# Fitting a minibinder to an acyl-CoA thioesterase

How does a small helical protein grip a surface where greasy and aromatic side chains lie among charged ones? It must cover the former without stranding the latter away from water. That is the problem this site on a Bacillales acyl-CoA thioesterase poses for a 75-residue minibinder. All structures and binding outcomes here are computed, and none is measured in an assay.

Target: MENYRFPSDSKIVSTDQVLINDLNNYNTLFGGVLMKKIDNNATLSARRHARVKECVTASTDSVEFLYPITQSDSVCIESYVVYTGEKSMEIFCKVISEDMITAERKIAAVAFLTFV

Starting binder: QMSAMARNMLRLLKRIAAGQAVEEPGSDPLSRADNRQLARLVREQPELTPEQKRALIRYFLGPDEADEDVVDRFM

Co-folded model of the target and the binder:
């Protein structure tokens, strides 16, 4: 029954360039800036899935930063709902960096977030 | 004291097993390459059992799922 309806409606993909003002002293994207991008993307996944005007992040359950993101990269964030509880949704998020010169793509981060 | 990556993968596996399916991986070349990188990261996680790794690798490789031969070679 649930196999009939779904699931791609929650998928949100965004792609941004890396701005100089968003780099730390090591010339990599600030973790806080990346966290904001992750949260914004995941919020849209949650809103799309539940068709609500507002929902709030209850927790950032885990984030793994795997590779630094530099000015030569673009940042692609993909998120979607992986679980709906009675009052909550869980969102899986992957962050892909692409070196715009070499075309190398890496999974730069993964995250789980919970929304209510 | 489990790493955040291992916790992420165990939660995803729990949701796959419950049948609340995550979206299927895309079949275009970029999506396949990205999801193969996730499968490699899973393979390298020491906190996951071989069975847990296989299930996650099968998921990331795609819905036309690498049969057990392909998963075995990936492992």
């Amino acid at each position: 029954m649930e196999n009939y309806r779904f699931p791609s409606d929650s998928k949100i993909v965004s792609t941004d360039q890396v701005l100089i003002n968003d780099l730390n002293n090591y010339n990599t994207l600030f973790g806080g800036v990346l966290m904001k991008k992750i949260d914004n993307n995941a919020t849209l996944s949650a809103r799309r899935h539940a068709r609500v005007k507002e929902c709030v992040t209850a927790s950032t359950d885990s984030v793994e930063f795997l590779y630094p993101i530099t000015q030569s990269d673009s940042v692609c964030i993909e998120s979607y709902v992986v679980y709906t509880g009675e009052k909550s949704m869980e969102i899986f998020c992957k962050v892909i960096s692409e070196d715009m010169i070499t075309a190398e793509r890496k999974i730069a981060a993964v995250a789980f977030l919970t929304f209510v | 004291q489990m790493s955040a990556m291992a916790r992420n993968m165990l939660r995803l596996l729990k949701r796959i097993a419950a049948g609340q399916a995550v979206e299927e991986p895309g079949s275009d070349p970029l999506s396949r390459a990205d999801n193969r990188q996730l499968a490699r990261l899973v393979r390298e996680q020491p906190e996951l059992t071989p069975e847990q790794k296989r299930a996650l690798i099968r998921y990331f490789l795609g819905p036309d799922e690498a049969d057990e031969d392909v998963v075995d070679r990936f492992m």

Mutations are always in the binder, and each trial modifies the running best, initially the starting design.

## The helical contacts

Trial 1. Isoleucine in place of Ala4, lysine in place of Arg15: keep or toss?

Prediction: Toss; binding worsens. Ala4 lies against target Glu64, while Arg15 rests on target Tyr83 and pairs with Glu90. Lysine preserves the charge and isoleucine adds bulk, but the variant has no reliable placement to show which matters.

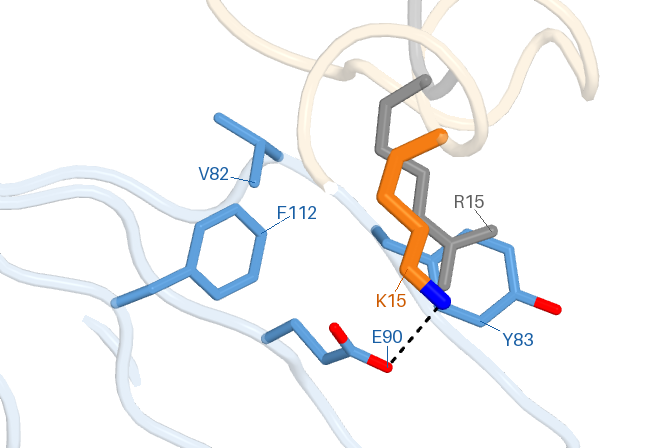
Lysine in place of Arg15 near target Tyr83 and Glu90, with the old side chain gray, the new orange and the target blue. In every panel, a dashed line is a polar contact in that particular model; some don't hold up in repeat predictions, and the text doesn't count them.

Trial 2. What is the net effect of histidine in place of Arg7, serine in place of Gln20 and tyrosine in place of Gln37?

Prediction: A net loss in binding. Arg7 only grazes the target, Gln20 leans on target Tyr83, and Gln37 hydrogen-bonds to the target backbone at Arg105 and Ile107. Tyrosine may be unable to copy those bonds, though the new arrangement is uncertain.

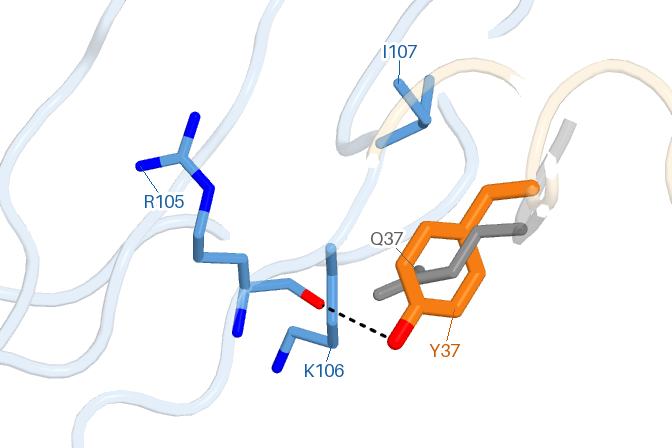
Tyrosine in place of Gln37, beside target Arg105, Lys106 and Ile107.

Trial 3. Lysine in place of Asn35, glutamate in place of Tyr59: gain, loss or wash?

Prediction: Loss. Asn35 hydrogen-bonds to target Lys94, and Tyr59 brushes target Tyr80. No dependable complex emerges, but lysine facing lysine could repel.

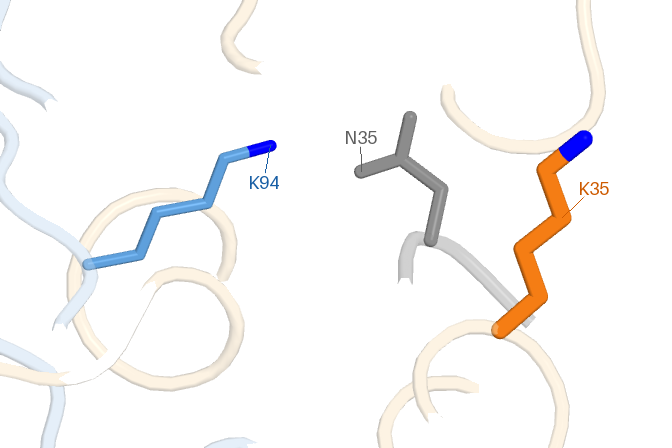
Lysine in place of Asn35 near target Lys94, overlaid on the earlier pose.

## The loop and its flanking helices

Trial 4. With leucine in place of Met5 and aspartate in place of Glu23, does the variant or the running best bind more tightly?

Prediction: The variant, which becomes the running best. Leu5 gives up methionine's backbone hydrogen bond to target Glu64 but reaches Phe112. Where Glu23 bonds to the backbone of target Lys11, the shorter Asp23 bonds to Ser10 and pairs backbones with Val81. That may secure the loop, although the mutations share the credit.

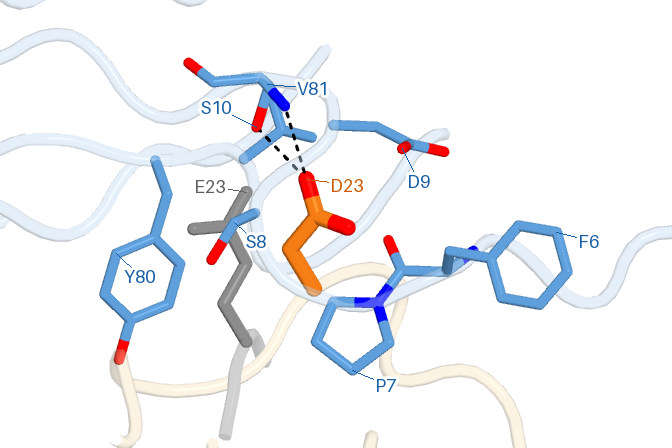
Aspartate in place of Glu23, among target Ser10, Tyr80 and Val81.

Trial 5. Methionine in place of Leu5, alanine in place of Asp23: keep or toss?

Prediction: Toss; binding weakens. Met5 still covers target Glu64 and Phe112, whereas Ala23 makes no lasting contact. The lost hydrogen bonds to target Ser10 and Val81 are the likelier cause.

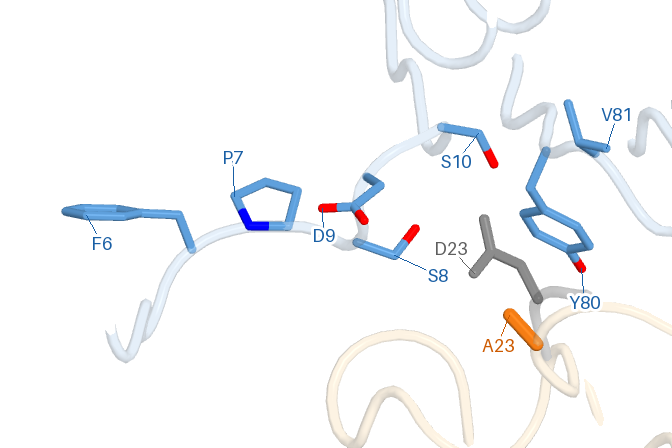
Alanine in place of Asp23, near target Ser10, Tyr80 and Val81.

Trial 6. What do tyrosine in place of Asp28 and valine in place of Phe60 do overall?

Prediction: They cause a large loss in binding, with no trustworthy pose. Asp28 only skims target Lys11, but Phe60, in the third helix, meets target Phe92. Valine may be too short to replace that ring.

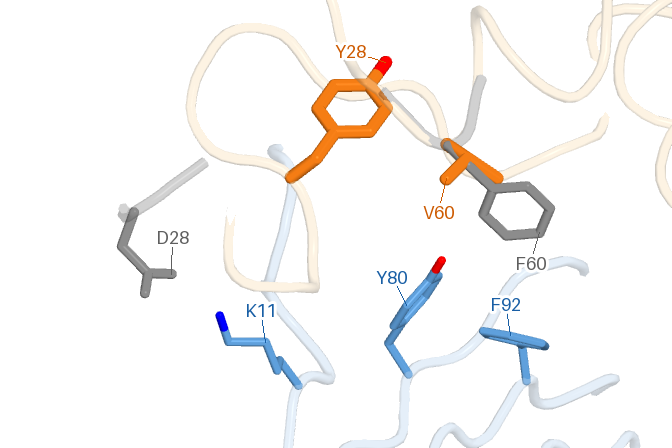
Tyrosine in place of Asp28 and valine in place of Phe60, overlaid on the earlier pose near target Lys11, Tyr80 and Phe92.

Trial 7. Aspartate in place of Asn8, tyrosine in place of Met9, glutamate in place of Leu30: gain, loss or wash?

Prediction: Gain, and all three carry forward. Asp8 keeps asparagine's hydrogen bond to target Ser62 and adds one to its backbone, despite the like charge of target Asp61 nearby. Tyr9 settles against target Phe112, which methionine only grazes. Glu30 turns a packing contact with target Arg105 into a salt bridge. Any of these could contribute.

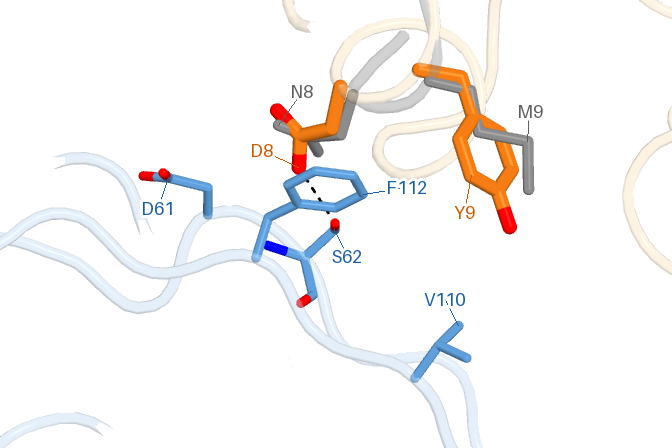
Aspartate in place of Asn8 and tyrosine in place of Met9, by target Asp61, Ser62 and Phe112.

## Around the acidic and aromatic patches

Trial 8. Which binds more tightly, the running best or a variant with asparagine in place of Arg11 and methionine in place of Leu12?

Prediction: The running best. Met12 retains leucine's contacts with target Val82 and Phe112 and adds Phe92. Short, neutral Asn11, however, loses the salt bridge to target Glu90, which plausibly outweighs the extra packing.

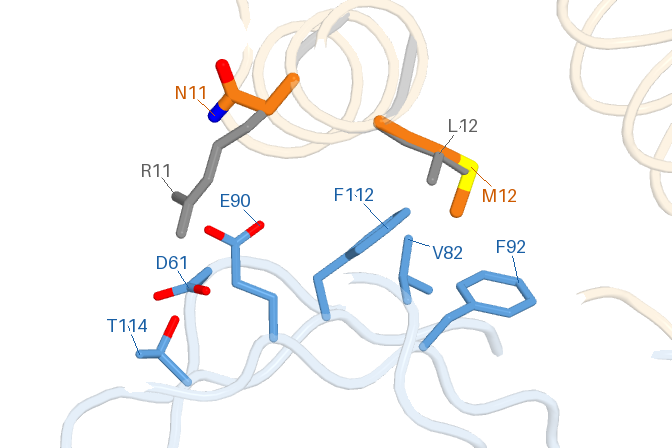
Asparagine in place of Arg11 and methionine in place of Leu12, facing target Glu90, Phe92 and Phe112.

Trial 9. Aspartate in place of Arg11, histidine in place of Phe60: keep or toss?

Prediction: Toss; binding declines. His60 still touches target Phe92, though with a more polar ring. Asp11 loses the bridge to target Glu90, again suggesting that arginine is useful here.

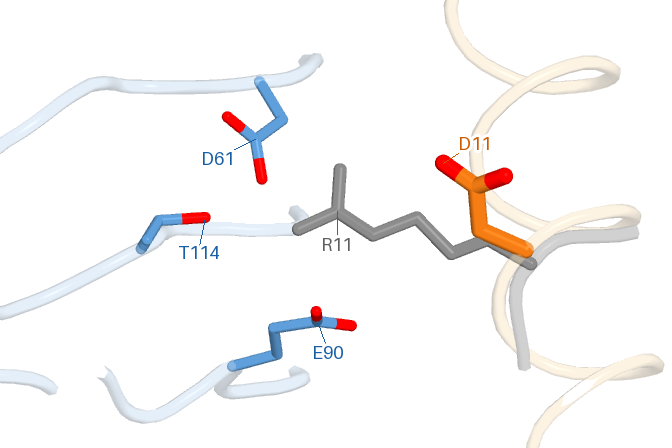
Aspartate in place of Arg11, near target Asp61 and Glu90.

Trial 10. What is the net effect of alanine in place of both Val22 and Ser31?

Prediction: Essentially none, so the running best stands. Ala22 loses touch with target Tyr83 but keeps the packing against Val81 and Val82 and the backbone bond to Val82. Position 31 is marginal before and after. The loop's backbone may matter more than valine's bulk.

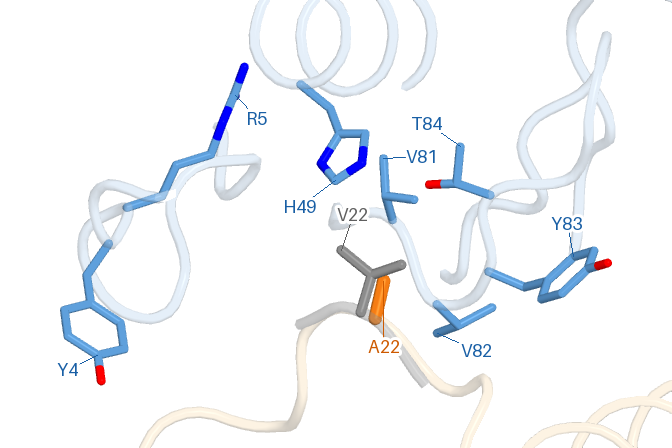
Alanine in place of Val22, alongside target Val81, Val82 and Tyr83.

Trial 11. Proline in place of Gln20, leucine in place of Val22: gain, loss or wash?

Prediction: A large loss. Pro20 leaves target Tyr83, and Leu22 retains only that ring, losing the backbone bond to target Val82. Proline's rigidity or leucine's shape could push the loop off the strand.

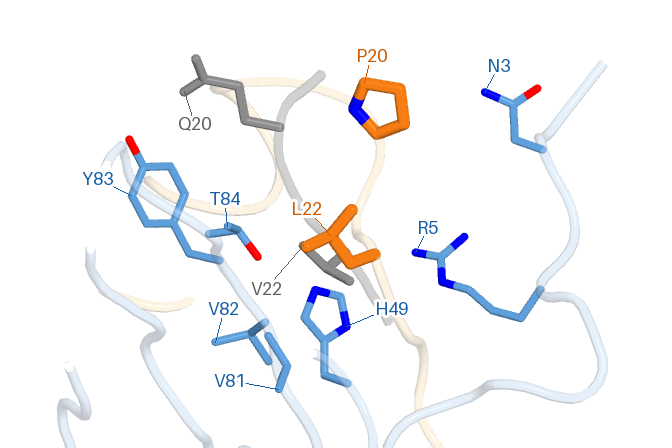
Proline in place of Gln20 and leucine in place of Val22, near target Val82 and Tyr83.

Trial 12. Given asparagine in place of Asp8 and isoleucine in place of Glu30, which binds better, variant or running best?

Prediction: The running best. Asn8 relieves the like-charge pairing with target Asp61 but drops the bond to the Ser62 backbone. Ile30 touches target Arg105 without a salt bridge. Together, these polar contacts seem worth some repulsion.

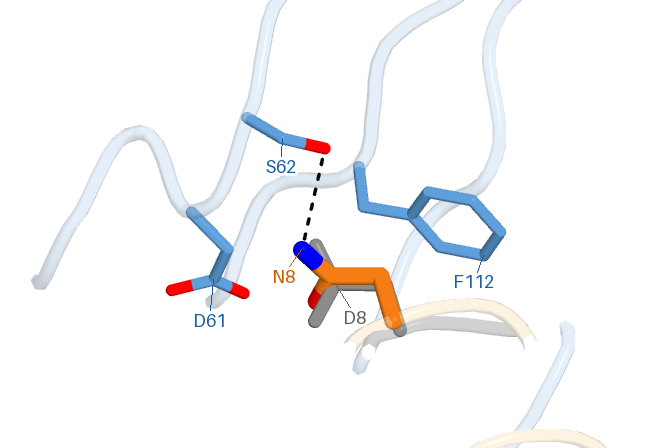
Asparagine in place of Asp8, beside target Asp61, Ser62 and Phe112.

## The first helix and the surrounding rim

Trial 13. Isoleucine in place of Ala4, threonine in place of Ser31, glycine in place of Phe60: keep or toss?

Prediction: Toss; binding is far worse, and the placement is unreliable. Ala4 now sits against target Ser62, where isoleucine may crowd, while Ser31 is peripheral. Glycine removes the ring that meets target Phe92 and may loosen its own helix.

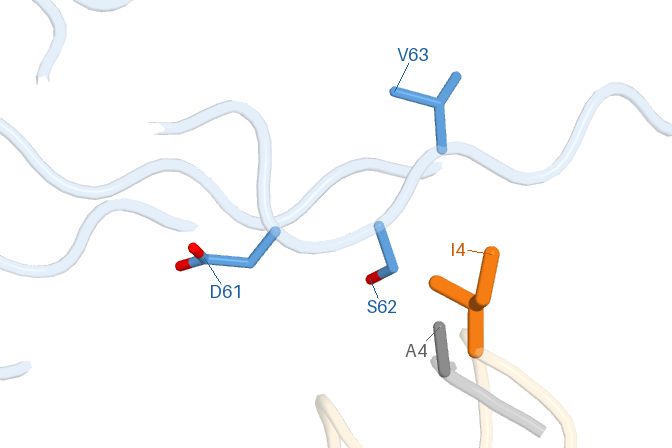
Isoleucine in place of Ala4 near target Ser62, overlaid on the earlier pose.

Trial 14. What follows overall from isoleucine in place of both Leu5 and Leu12, with glutamate in place of Gln37?

Prediction: A large loss in binding, without a credible pose. Both leucines cover target Phe112, and isoleucine, branching nearer the backbone, may fit poorly. Glutamate also lacks the amide donor that Gln37 can offer the target backbone at Arg105 and Ile107.

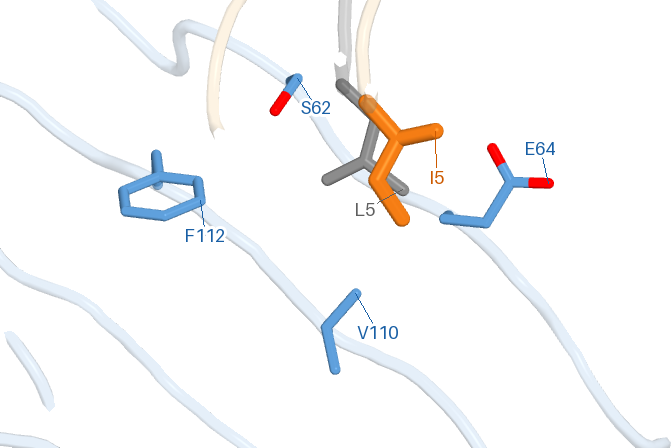
Isoleucine in place of Leu5, near target Glu64, Val110 and Phe112.

Trial 15. Glutamine in place of Arg15, valine in place of Ala55: gain, loss or wash?

Prediction: Gain, making this the running best. Gln15 stays on target Tyr83 but gives up the salt bridge to Glu90. The binder's Leu12 now reaches that tyrosine as Gln20 leaves it. Position 55 has no steady target contact in either form, and the contacts do not clearly explain the improvement.

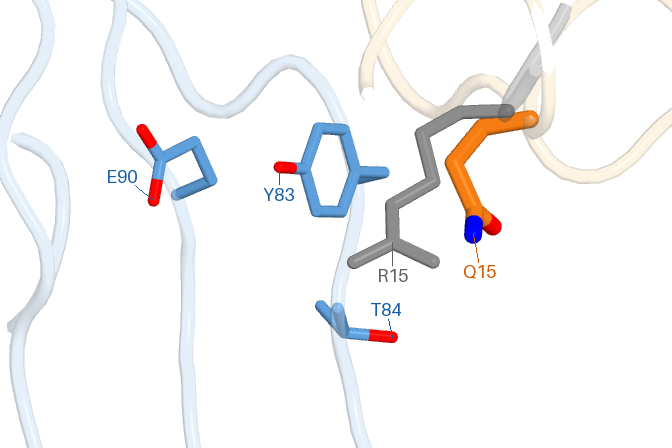
Glutamine in place of Arg15, by target Tyr83, Thr84 and Glu90.

Trial 16. With histidine in place of Gly19, methionine in place of Val22 and glutamine in place of Glu24, does the variant bind more tightly than the running best?

Prediction: No, less tightly. Met22 keeps valine's contacts and adds target Phe6, Gln24 gains a hydrogen bond to target Arg5, and position 19 stays clear of the target. These contacts leave the loss unexplained, though replacing glycine might strain the loop.

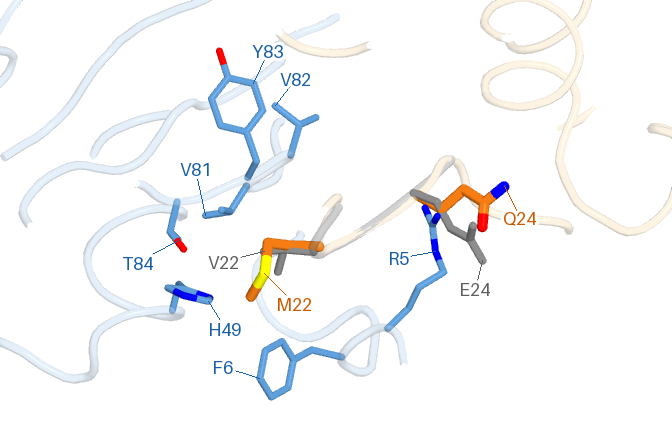
Methionine in place of Val22 and glutamine in place of Glu24, near target Arg5, Phe6 and Val82.

Trial 17. Alanine in place of Val22, phenylalanine in place of Asn35, methionine in place of Pro63: keep or toss?

Prediction: Toss; binding falls sharply, with no convincing pose. Since Ala22 is tolerated in trial 10, suspicion falls on the others. Asn35 only brushes target Lys94 and Pro63 makes no lasting target contact, so the damage may involve the binder's own fold.

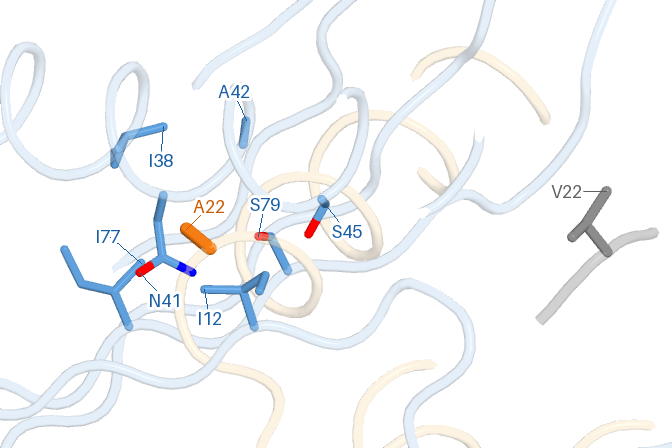
Alanine in place of Val22, overlaid on the earlier pose, with target residues including Ile12, Ile77 and Ser79.

## The whole interface

The best design comes from trial 15 and carries Leu5, Asp8, Tyr9, Gln15, Asp23, Glu30 and Val55. Its interface is confidently modelled, and it is predicted to bind far better than the start.

Final binder: QMSALARDYLRLLKQIAAGQAVDEPGSDPESRADNRQLARLVREQPELTPEQKRVLIRYFLGPDEADEDVVDRFM

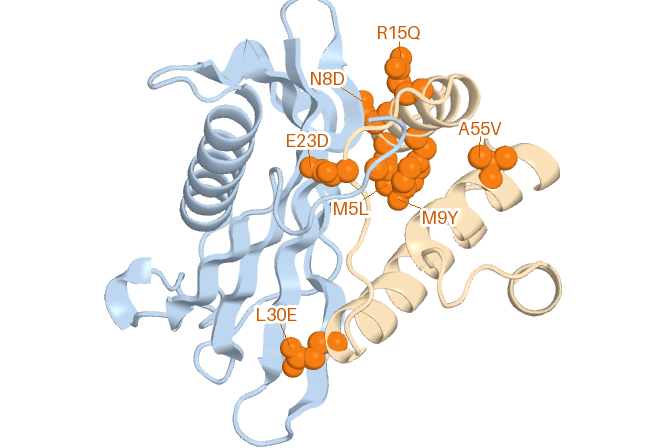
The final complex, with the target pale blue, the binder pale orange and side chains that differ from the start as orange spheres.

What does this target want? The predictions favor hydrophobic cover for target Phe112 from binder Leu5, Tyr9 and Leu12, and for target Phe92 from Leu38 and Phe60. They favor a loop whose backbone pairs with target Val81 and Val82, with valine or alanine at binder position 22 and aspartate at 23 bonding to target Ser10.

Around this core, they favor binder Asp8 at target Ser62, acidic Glu30 and Asp34 at target Arg105, and Gln37 at the backbone of target Ile107. Binder position 15 can be neutral, while Arg11 seems worth keeping even though its salt bridge is absent from the final model.

The predictions argue against replacing binder Phe60 with something smaller, putting isoleucine in the first helix's contact face, or disturbing the loop's backbone pairing. These lessons come from combined mutations, so each remains an inference.